User: This site mixes lysines and arginines with asparagines and exposed aromatic rings, largely on helices, so a binder has to satisfy polar groups while covering greasy ones. The target is a DUF4351 domain-containing protein from Marinitoga, and the binder is an antibody Fv.

Target sequence: MFENFVKAIDESLKESFEKGIEKGIFKGEKYMAINIARNLLFKRFGNKITPYLNNLDNLDIKTIEDLTNNIFDITLEDAIKILKNS

Starting design: VH: QVQLQQSGPELVRPGVSVKISCKGSGYTFTEDIMHWVKQSHAESLEWIGVIFPEDGVTNYNQKFKDKATMTVDISSSTAYLELARLTSEDSAIYYCARPDGYIPGLDYWGQGTLVTVSS VL: DIVMTQTPKFLLVSAGDKVTITCKASQSVAIFLTWYQQKPGQSPKLLIYYASTRYAGVPDRFTGSGYGTDFTFTISTVQAEDLAVYFCQQNFRLPYTFGGGTKVEIK

This is the structural model for those sequences.
């Protein structure tokens, strides 16, 4: 009984640790995506985009990556619309 | 060329409001964003916020959100900073500054407006 | 907010000396790091943007370097007119934040 209880606690702690790592990886991926987008959006559009760049925090990672993947094709007006709709 | 001319010094009592002006000339006022910066003493610069004159969109430093209000008057090419319910902690030099379109730093600064709050 | 830690706070140097000032950001700002000079009684002047690009008209003795979190500003041969307070600023994420300043005095 005690051995089974200790094993169950150990497995629960291992699962919590692994979930914590997966959550940290996802946050790191979004953090990096935001930083890449900030850099590219500023280099493409200059200071006119500055007031909107913090809105990247509210976008999902796929939308952020779409902005960066299309950086040379998107207009300032479209970028602002996407950032405002966050 | 580009000039940012600010209104003169203000000596005010605690609890009142003050409105500082910054007139831009030598460029198209609506095409560049305007920043405001507070200097409390020689080694303390704080960013207040930014306004885009074309659409009036603002972004404030959260520290100043209940203290400062930025506006523009496009017809006079003038930006304004209003400071509410002044205390001695608001005594500072306030600058307007604008960046060149693609330079990330603030390359054009007004001369500064000294605000002194005294009883 | 991104905290900019600027060191040293004060330098007393002789004309001709090399001055080195550092800024550390609490998180990456990529190359979005600007250096300003503020002479007594004047508004700040932009010296360097994008960490290492000199603004127009800035003498060659002023240089900057760095990426991410660690940035260095150097005056190779300081002159009497370089007496000022120097500031770094990150321009990557609002609110923009300044370093605490470095006062450079010439003896």
């Amino acid at each position: 009984m005690f051995e089974n209880f200790v094993k169950a606690i150990d497995e629960s702690l291992k699962e919590s640790f692994e979930k914590g790592i997966e959550k940290g990886i996802f946050k790191g991926e979004k953090y990096m995506a935001i930083n890449i987008a900030r850099n590219l959006l500023f280099k493409r559009f200059g200071n006119k985009i500055t007031p909107y760049l913090n809105n990247l925090d509210n976008l999902d990672i796929k939308t952020i990556e779409d902005l960066t993947n299309n950086i040379f094709d998107i207009t300032l007006e479209d970028a602002i619309k996407i950032l405002k709709n966050s | 060329q580009v000039q940012l001319q600010q209104s003169g010094p203000e000596l005010v009592r605690p609890g009142v409001s003050v409105k500082i002006s910054c007139k831009g000339s030598g460029y198209t006022f609506t095409e560049d964003i305007m920043h405001w910066v507070k200097q409390s003493h020689a080694e303390s610069l704080e960013w207040i916020g930014v306004i885009f004159p074309e659409d009036g969109v603002t972004n404030y430093n959260q520290k100043f959100k209940d203290k400062a209000t930025m506006t523009v008057d496009i017809s006079s090419s003038t930006a304004y900073l209003e400071l509410a319910r002044l205390t001695s902690e608001d005594s500072a030099i306030y600058y307007c500054a604008r960046p060149d379109g693609y330079i990330p730093g603030l390359d054009y600064w007004g001369q500064g407006t000294l605000v002194t709050v005294s009883s | 907010d991104i905290v900019m830690t600027q060191t040293p706070k004060f330098l007393l140097v002789s004309a001709g000396d090399k001055v080195t000032i550092t800024c550390k950001a609490s998180q990456s700002v990529a190359i979005f790091l600007t250096w300003y000079q503020q002479k007594p009684g004047q508004s700040p002047k932009l010296l360097i943007y994008y960490a290492s690009t000199r603004y127009a008209g800035v003498p060659d003795r002023f240089t900057g370097s760095g990426y991410g979190t660690d940035f260095t500003f150097t005056i190779s041969t300081v002159q009497a007119e370089d007496l000022a307070v120097y500031f770094c600023q990150q321009n990557f994420r609002l609110p923009y934040t300044f370093g605490g300043g470095t006062k450079v005095e010439i003896k």

Advisor: No binding has been measured; every structure and effect here comes from a predictive model. H: and L: mark the antibody's heavy and light chains, each numbered sequentially, and unprefixed residues are the target's.

User: The first step changes L:isoleucine 31 to tryptophan, L:phenylalanine 32 to lysine and L:leucine 94 to phenylalanine. L:Ile31 grazes Lys43, L:Phe32 rests on Asn39 and Phe42, and L:Leu94 touches Thr50 and hydrogen-bonds through its backbone to Asn54. Would you expect this to help engagement?

Advisor: No, it should hinder it severely. No reliable pose emerges, and no single substitution can be blamed. The start remains the working design.

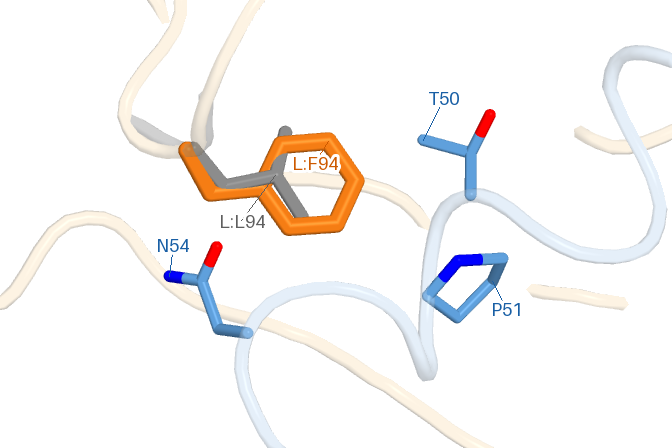
L:leucine 94 to phenylalanine, overlaid on the earlier pose by Thr50, Pro51 and Asn54, with the old side chain gray, the new orange and the target blue. Dashes in these pictures mark polar contacts in a single prediction; a bond that most other predictions lack is treated as absent in the text.

User: Is binding enhanced by H:isoleucine 33 to proline with L:leucine 94 to isoleucine? H:Ile33, in CDR-H1, lies against Asn47, Thr50 and Pro51.

Advisor: No, predicted binding is greatly diminished, with no dependable placement. Proline and beta-branched isoleucine both restrict the backbone, so either might distort its loop.

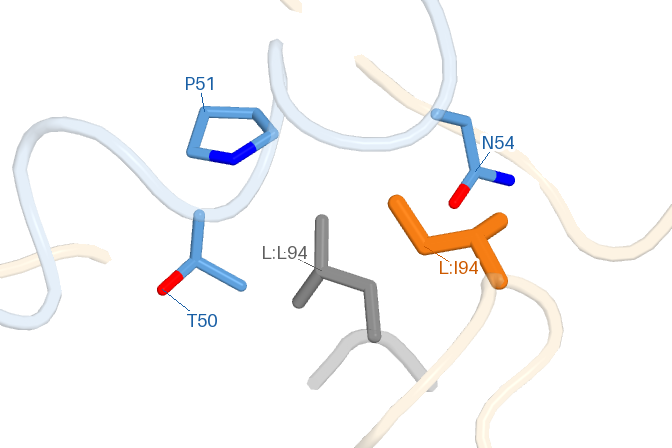
L:leucine 94 to isoleucine beside Thr50, Pro51 and Asn54.

User: In CDR-H3, take H:aspartate 100 to glutamate and H:glycine 101 to glutamine. Both backbones hydrogen-bond to Asn47. Is that a downgrade?

Advisor: No, a predicted upgrade, and it becomes the working design. The Asn47 bonds persist, while H:Gln101 hydrogen-bonds to the Phe45 backbone and leans on Lys48. That added reach may help, though H:Glu100 could share the credit.

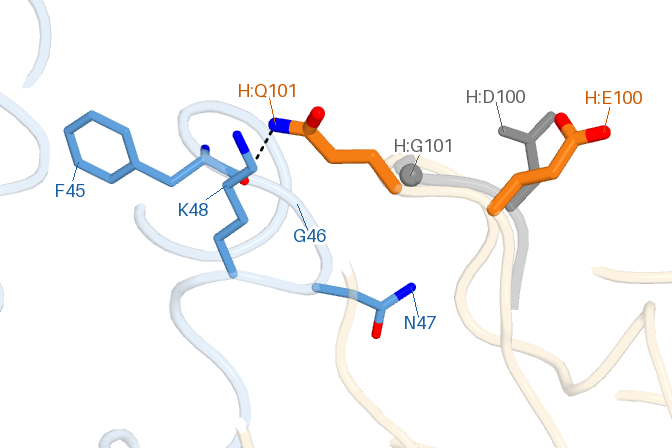
H:glycine 101 to glutamine and H:aspartate 100 to glutamate near Phe45, Asn47 and Lys48.

User: Should H:glutamine 101 to methionine help, with L:leucine 94 to threonine at the Thr50 contact?

Advisor: No, engagement should suffer badly, and the pose becomes uncertain. Methionine lacks the amide that bonds to Phe45, and threonine offers less nonpolar surface; either could matter.

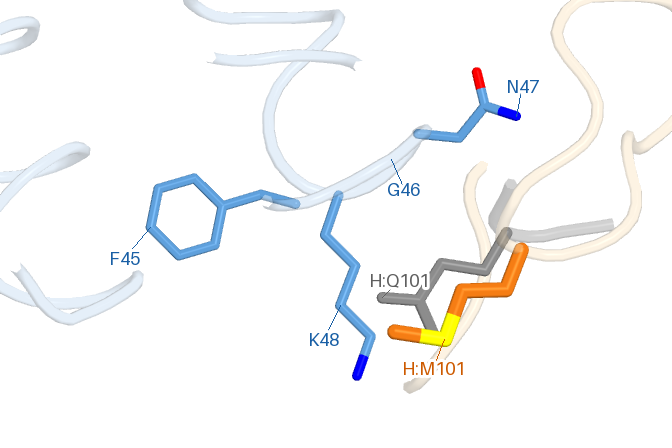
H:glutamine 101 to methionine, overlaid on the earlier pose by Phe45, Asn47 and Lys48.

User: Do H:isoleucine 33 to leucine, L:phenylalanine 32 to alanine and L:leucine 94 to tyrosine enhance binding? These positions flank Asn47, Phe42 and Thr50.

Advisor: No, modelled binding drops sharply, without a trustworthy pose. Losing the ring against Phe42 is one plausible cause. Every variant replacing L:Leu94 has fared badly, but always with other substitutions present.

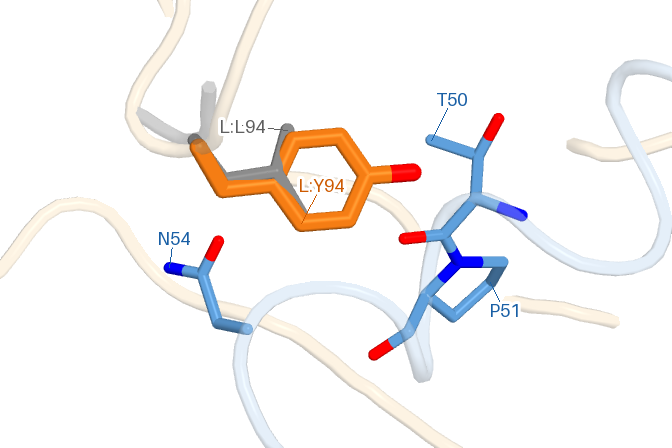
L:leucine 94 to tyrosine, overlaid on the earlier pose by Thr50, Pro51 and Asn54.

User: Is H:isoleucine 33 to alanine with H:glutamine 101 to glycine, both beside Asn47, a downgrade?

Advisor: Yes, a large predicted one, with no settled pose. The starting design docks with glycine there, which casts suspicion on the small alanine without proving it responsible.

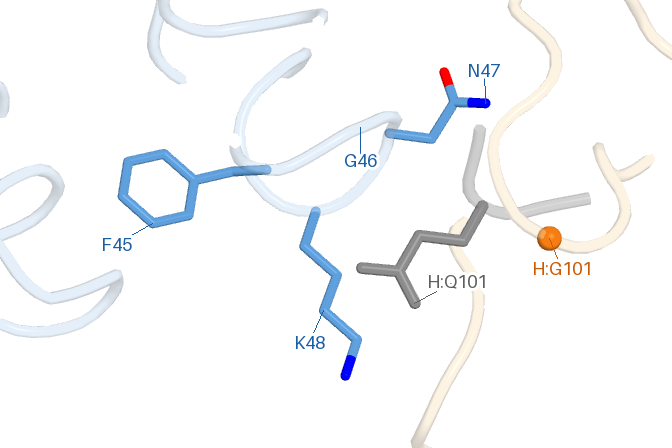
H:glutamine 101 to glycine, overlaid on the earlier pose by Phe45, Asn47 and Lys48.

User: H:Tyr102 lies over Phe45 and Gly46. Would H:tyrosine 102 to lysine help?

Advisor: No, it should hinder engagement greatly, and the model cannot place the binder with confidence. A flat ring probably suits this patch better than a flexible cation near Lys43 and Arg44.

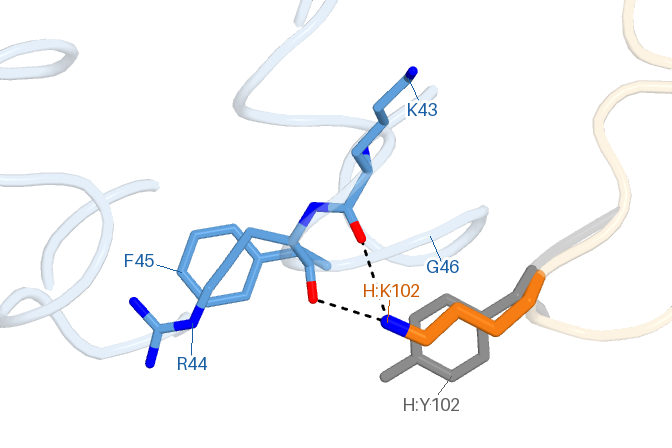
H:tyrosine 102 to lysine near Lys43, Arg44, Phe45 and Gly46.

User: H:Asp55 hydrogen-bonds to Tyr52, and L:Arg93 pairs with Asp57 while pressing against the like-charged Arg38. Is binding enhanced by H:aspartate 55 to serine with L:arginine 93 to tyrosine?

Advisor: No, it is predicted to be much weaker, with no convincing pose. Serine may fall short of Tyr52, or the new ring may fit poorly.

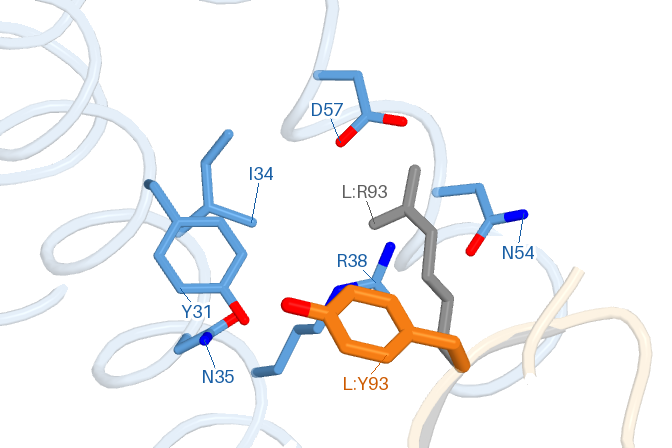
L:arginine 93 to tyrosine, overlaid on the earlier pose by Arg38, Asn54 and Asp57.

User: Is L:arginine 93 to isoleucine, alone at that charged spot, a downgrade?

Advisor: No, essentially a lateral move in the predictions, so arginine stays. Isoleucine still contacts Arg38. Losing the Asp57 salt bridge may be offset by relief from Arg38's repulsion.

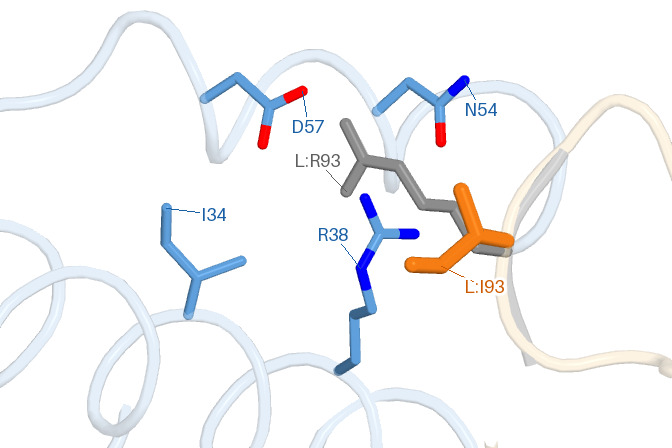
L:arginine 93 to isoleucine near Arg38, Asn54 and Asp57.

User: Would H:isoleucine 33 to tryptophan with L:phenylalanine 92 to tyrosine help? L:Phe92 covers Asn35 and Arg38, and its backbone bonds to Arg38.

Advisor: No, it should hinder engagement. L:Tyr92 hydrogen-bonds to Asn35, but H:Trp33 sits on Pro51 and Tyr52, away from Asn47 and Thr50. Despite new bonds elsewhere, H:Asp55 and H:Val57 lose Tyr52, suggesting that the bulky indole displaces its neighbors.

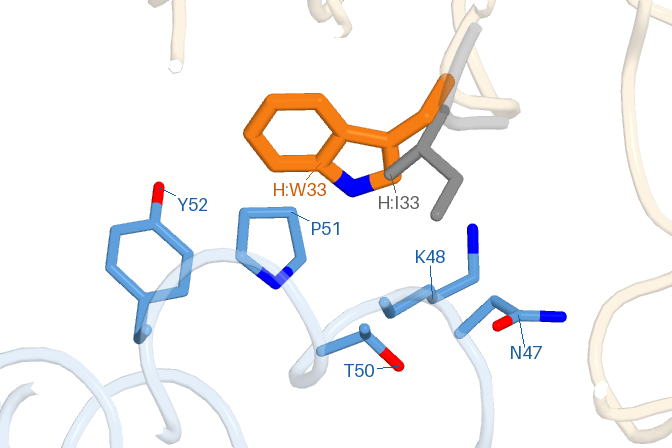
H:isoleucine 33 to tryptophan near Asn47, Thr50, Pro51 and Tyr52.

User: In CDR-H2, H:Phe52 rests against Lys48. Does H:phenylalanine 52 to asparagine enhance binding?

Advisor: Yes, predicted binding is enhanced, and this is carried forward. H:Asn52 hydrogen-bonds to the target's Tyr52, and H:Asn59 gains a bond to the Pro51 backbone. The smaller, polar side chain probably lets the loop settle better.

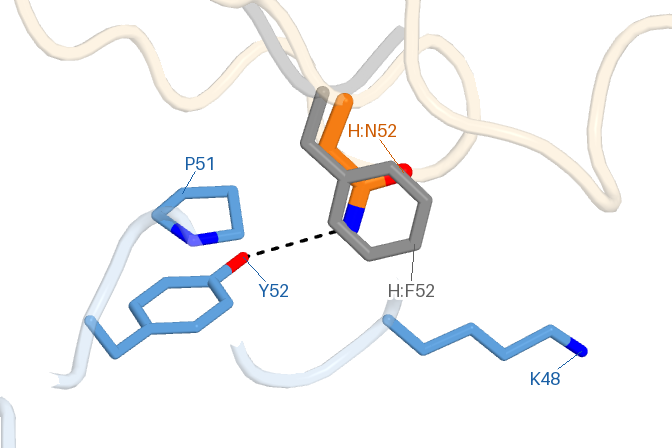
H:phenylalanine 52 to asparagine near Lys48, Pro51 and Tyr52.

User: Is L:alanine 30 to leucine with L:phenylalanine 92 to tryptophan a downgrade? L:Ala30 has no steady contact, and L:Phe92 still covers Asn35 and Arg38.

Advisor: No, a modelled upgrade, and both join the working design. L:Trp92 keeps those contacts and extends to Asn39, which L:Phe32 releases and L:Leu30 merely brushes. The broader ring is the likelier contributor, though it is not tested alone.

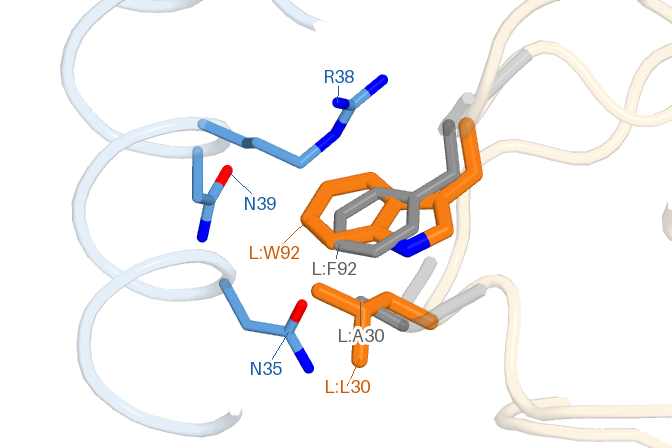
L:phenylalanine 92 to tryptophan and L:alanine 30 to leucine by Asn35, Arg38 and Asn39.

User: H:Tyr102 now bonds to the Arg44 backbone besides covering Phe45 and Gly46. Would H:tyrosine 102 to lysine help in this setting?

Advisor: No, it should again hinder engagement, though less severely. Lysine only skims the site, and H:Gln101 loses Lys48. New bonds to Lys48 from H:Thr30 and H:Glu54 apparently cannot make up for the ring.

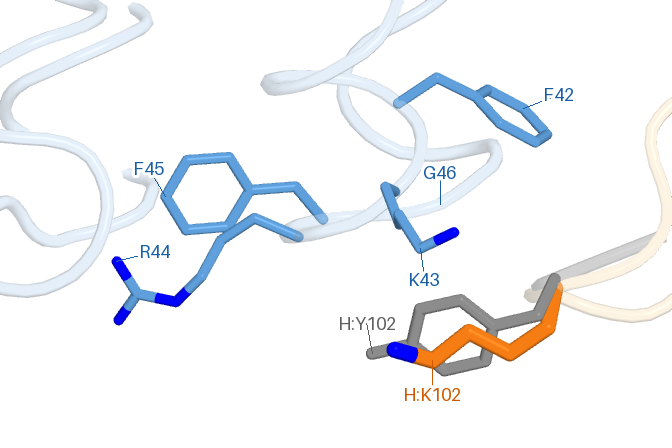
H:tyrosine 102 to lysine near Phe42, Arg44, Phe45 and Gly46.

User: H:Pro99 touches Asn47, and L:Arg93 contacts Arg38, Asn54 and Asp57. Is binding enhanced by H:proline 99 to threonine with L:arginine 93 to glutamate?

Advisor: No, computed binding is greatly diminished. H:Thr99 keeps Asn47, but L:Glu93 hardly reaches the target, H:Ile33 shifts from Asn47 and Thr50 to Lys48, and L:Trp92 loses its backbone bond to Arg38. Repulsion from Asp57 or a loosened CDR-H3 could be responsible.

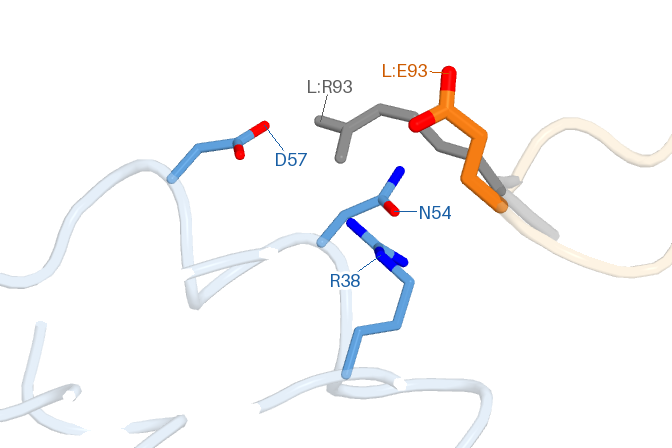
L:arginine 93 to glutamate near Arg38, Asn54 and Asp57.

User: Consider H:glutamate 31 to aspartate, H:asparagine 59 to glutamine and H:proline 99 to leucine. Here H:Glu31 grazes Lys48, H:Asn59 grazes Pro51 and Asn54, and H:Pro99 meets Asn47. Is this a downgrade?

Advisor: Yes, a large predicted one, leaving no credible pose. Replacing H:Pro99 is common to this step and the previous one, so its rigidity may matter, but neither isolates it.

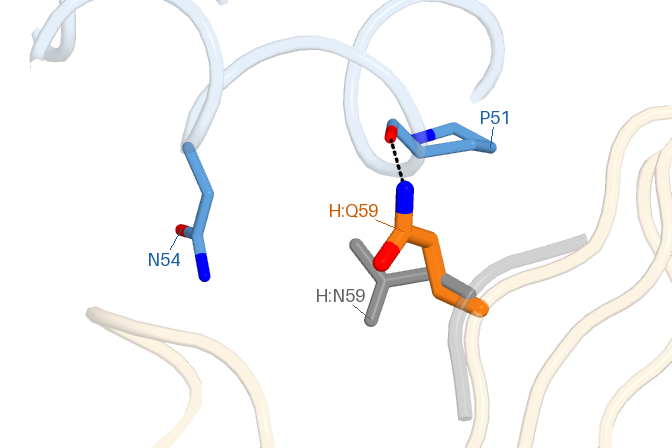
H:asparagine 59 to glutamine beside Pro51 and Asn54.

User: Would H:isoleucine 33 to valine, L:phenylalanine 32 to tyrosine and L:tyrosine 96 to tryptophan help? H:Ile33 touches Asn47, Thr50 and Pro51, L:Phe32 touches Phe42, and L:Tyr96 just brushes Asn47 and Thr50.

Advisor: Yes, they should help, and all enter the working design. H:Val33 keeps Asn47 and Pro51, while L:Trp96 takes over Thr50. L:Tyr32 retains Phe42 and hydrogen-bonds to Asn39. The smaller valine and larger indole may complement each other, but the credit cannot be divided.

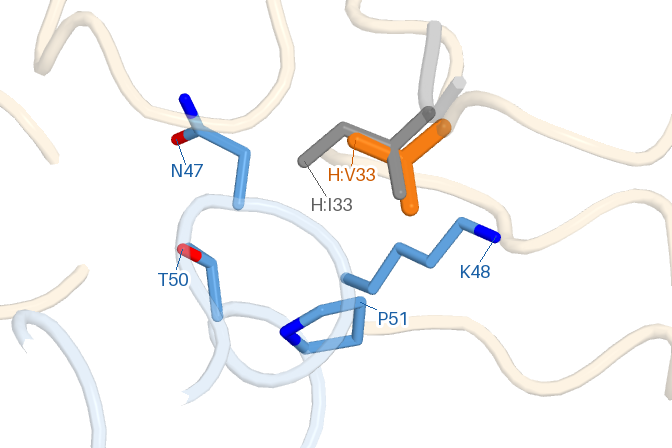
H:isoleucine 33 to valine near Asn47, Thr50 and Pro51.

User: H:Glu100 bonds to Asn47 only through its backbone. Is binding enhanced by H:glutamate 100 to glycine?

Advisor: No, predicted binding is diminished. The bond survives, so contacts do not explain it. Glycine may loosen the loop, or the negative charge may suit this basic surface.

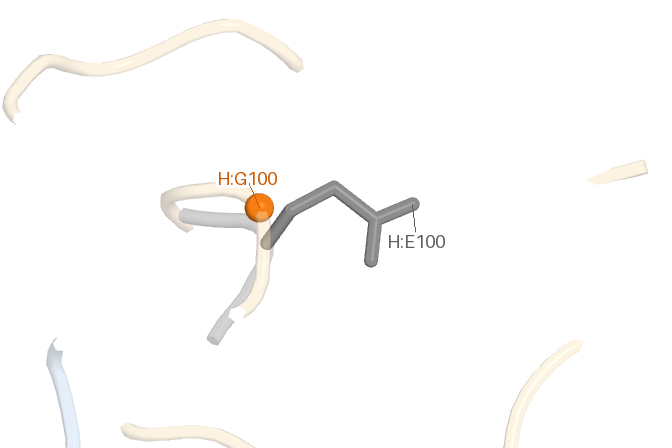
H:glutamate 100 to glycine, with no target residue close enough to draw.

User: Is H:tyrosine 102 to glutamine with L:tryptophan 92 to serine and L:arginine 93 to asparagine a downgrade? They currently cover Phe45 and Gly46; Asn35, Arg38 and Asn39; and Arg38 and Asp57, respectively.

Advisor: Yes, a large one by prediction. H:Gln102 and L:Asn93 make only glancing contact, L:Ser92 has just a backbone bond to Arg38, and L:Tyr32 loses Phe42. Stripping away both rings probably leaves too little surface covered.

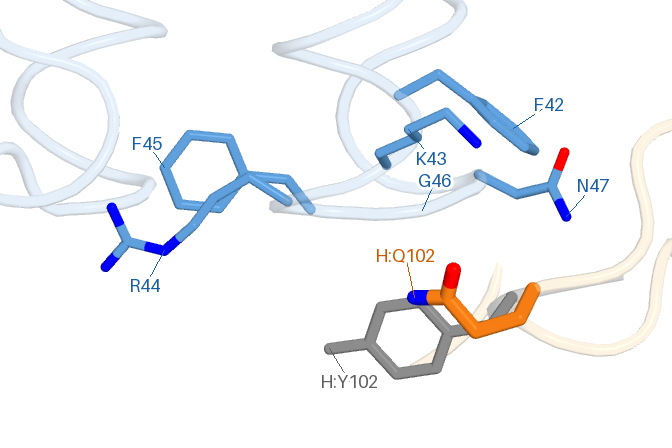
H:tyrosine 102 to glutamine near Phe42, Phe45, Gly46 and Asn47.

User: Which design comes out best overall?

Advisor: The one combining H:Val33, H:Asn52, H:Glu100, H:Gln101, L:Leu30, L:Tyr32, L:Trp92 and L:Trp96. It is predicted to be far better than the start, with a confidently modelled interface.

Final design: VH: QVQLQQSGPELVRPGVSVKISCKGSGYTFTEDVMHWVKQSHAESLEWIGVINPEDGVTNYNQKFKDKATMTVDISSSTAYLELARLTSEDSAIYYCARPEQYIPGLDYWGQGTLVTVSS VL: DIVMTQTPKFLLVSAGDKVTITCKASQSVLIYLTWYQQKPGQSPKLLIYYASTRYAGVPDRFTGSGYGTDFTFTISTVQAEDLAVYFCQQNWRLPWTFGGGTKVEIK

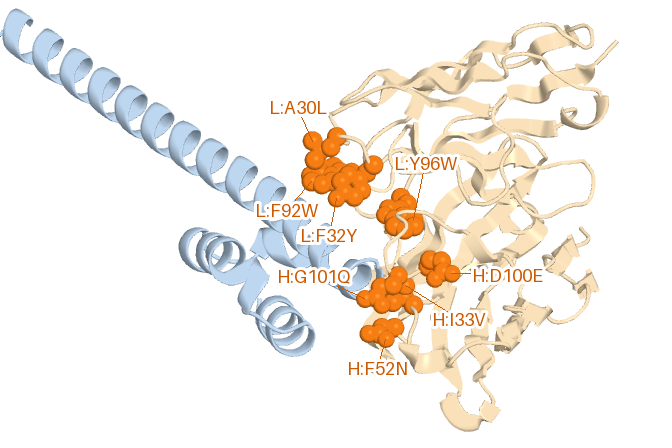
The final complex, with the target pale blue, the binder pale orange and the substituted side chains as orange spheres.

User: What does this target want from a binder?

Advisor: The predictions favor a CDR-H3 whose backbone grips Asn47 through H:Glu100, H:Gln101 and H:Ile103, with H:Pro99 alongside and H:Pro104 on Phe42. Aromatic rings surround that anchor: H:Tyr102 over Phe45 and Gly46, L:Tyr32 on Asn39 and Phe42, L:Trp92 across Asn35, Arg38 and Asn39, and L:Trp96 on Thr50. Tyr52 suits short polar partners, H:Asn52 and H:Asp55, the latter also pairing with Lys84. Modest aliphatic side chains fit at H:33 and L:94, while L:93 accepts arginine or isoleucine.

The clearest things to avoid are lysine at H:102 and glycine at H:100. More tentatively, since the evidence comes from combined substitutions, the predictions disfavor a bulky ring at H:33, an acid at L:93, removing the light chain's contacting rings, and replacing H:Pro99 or L:Leu94.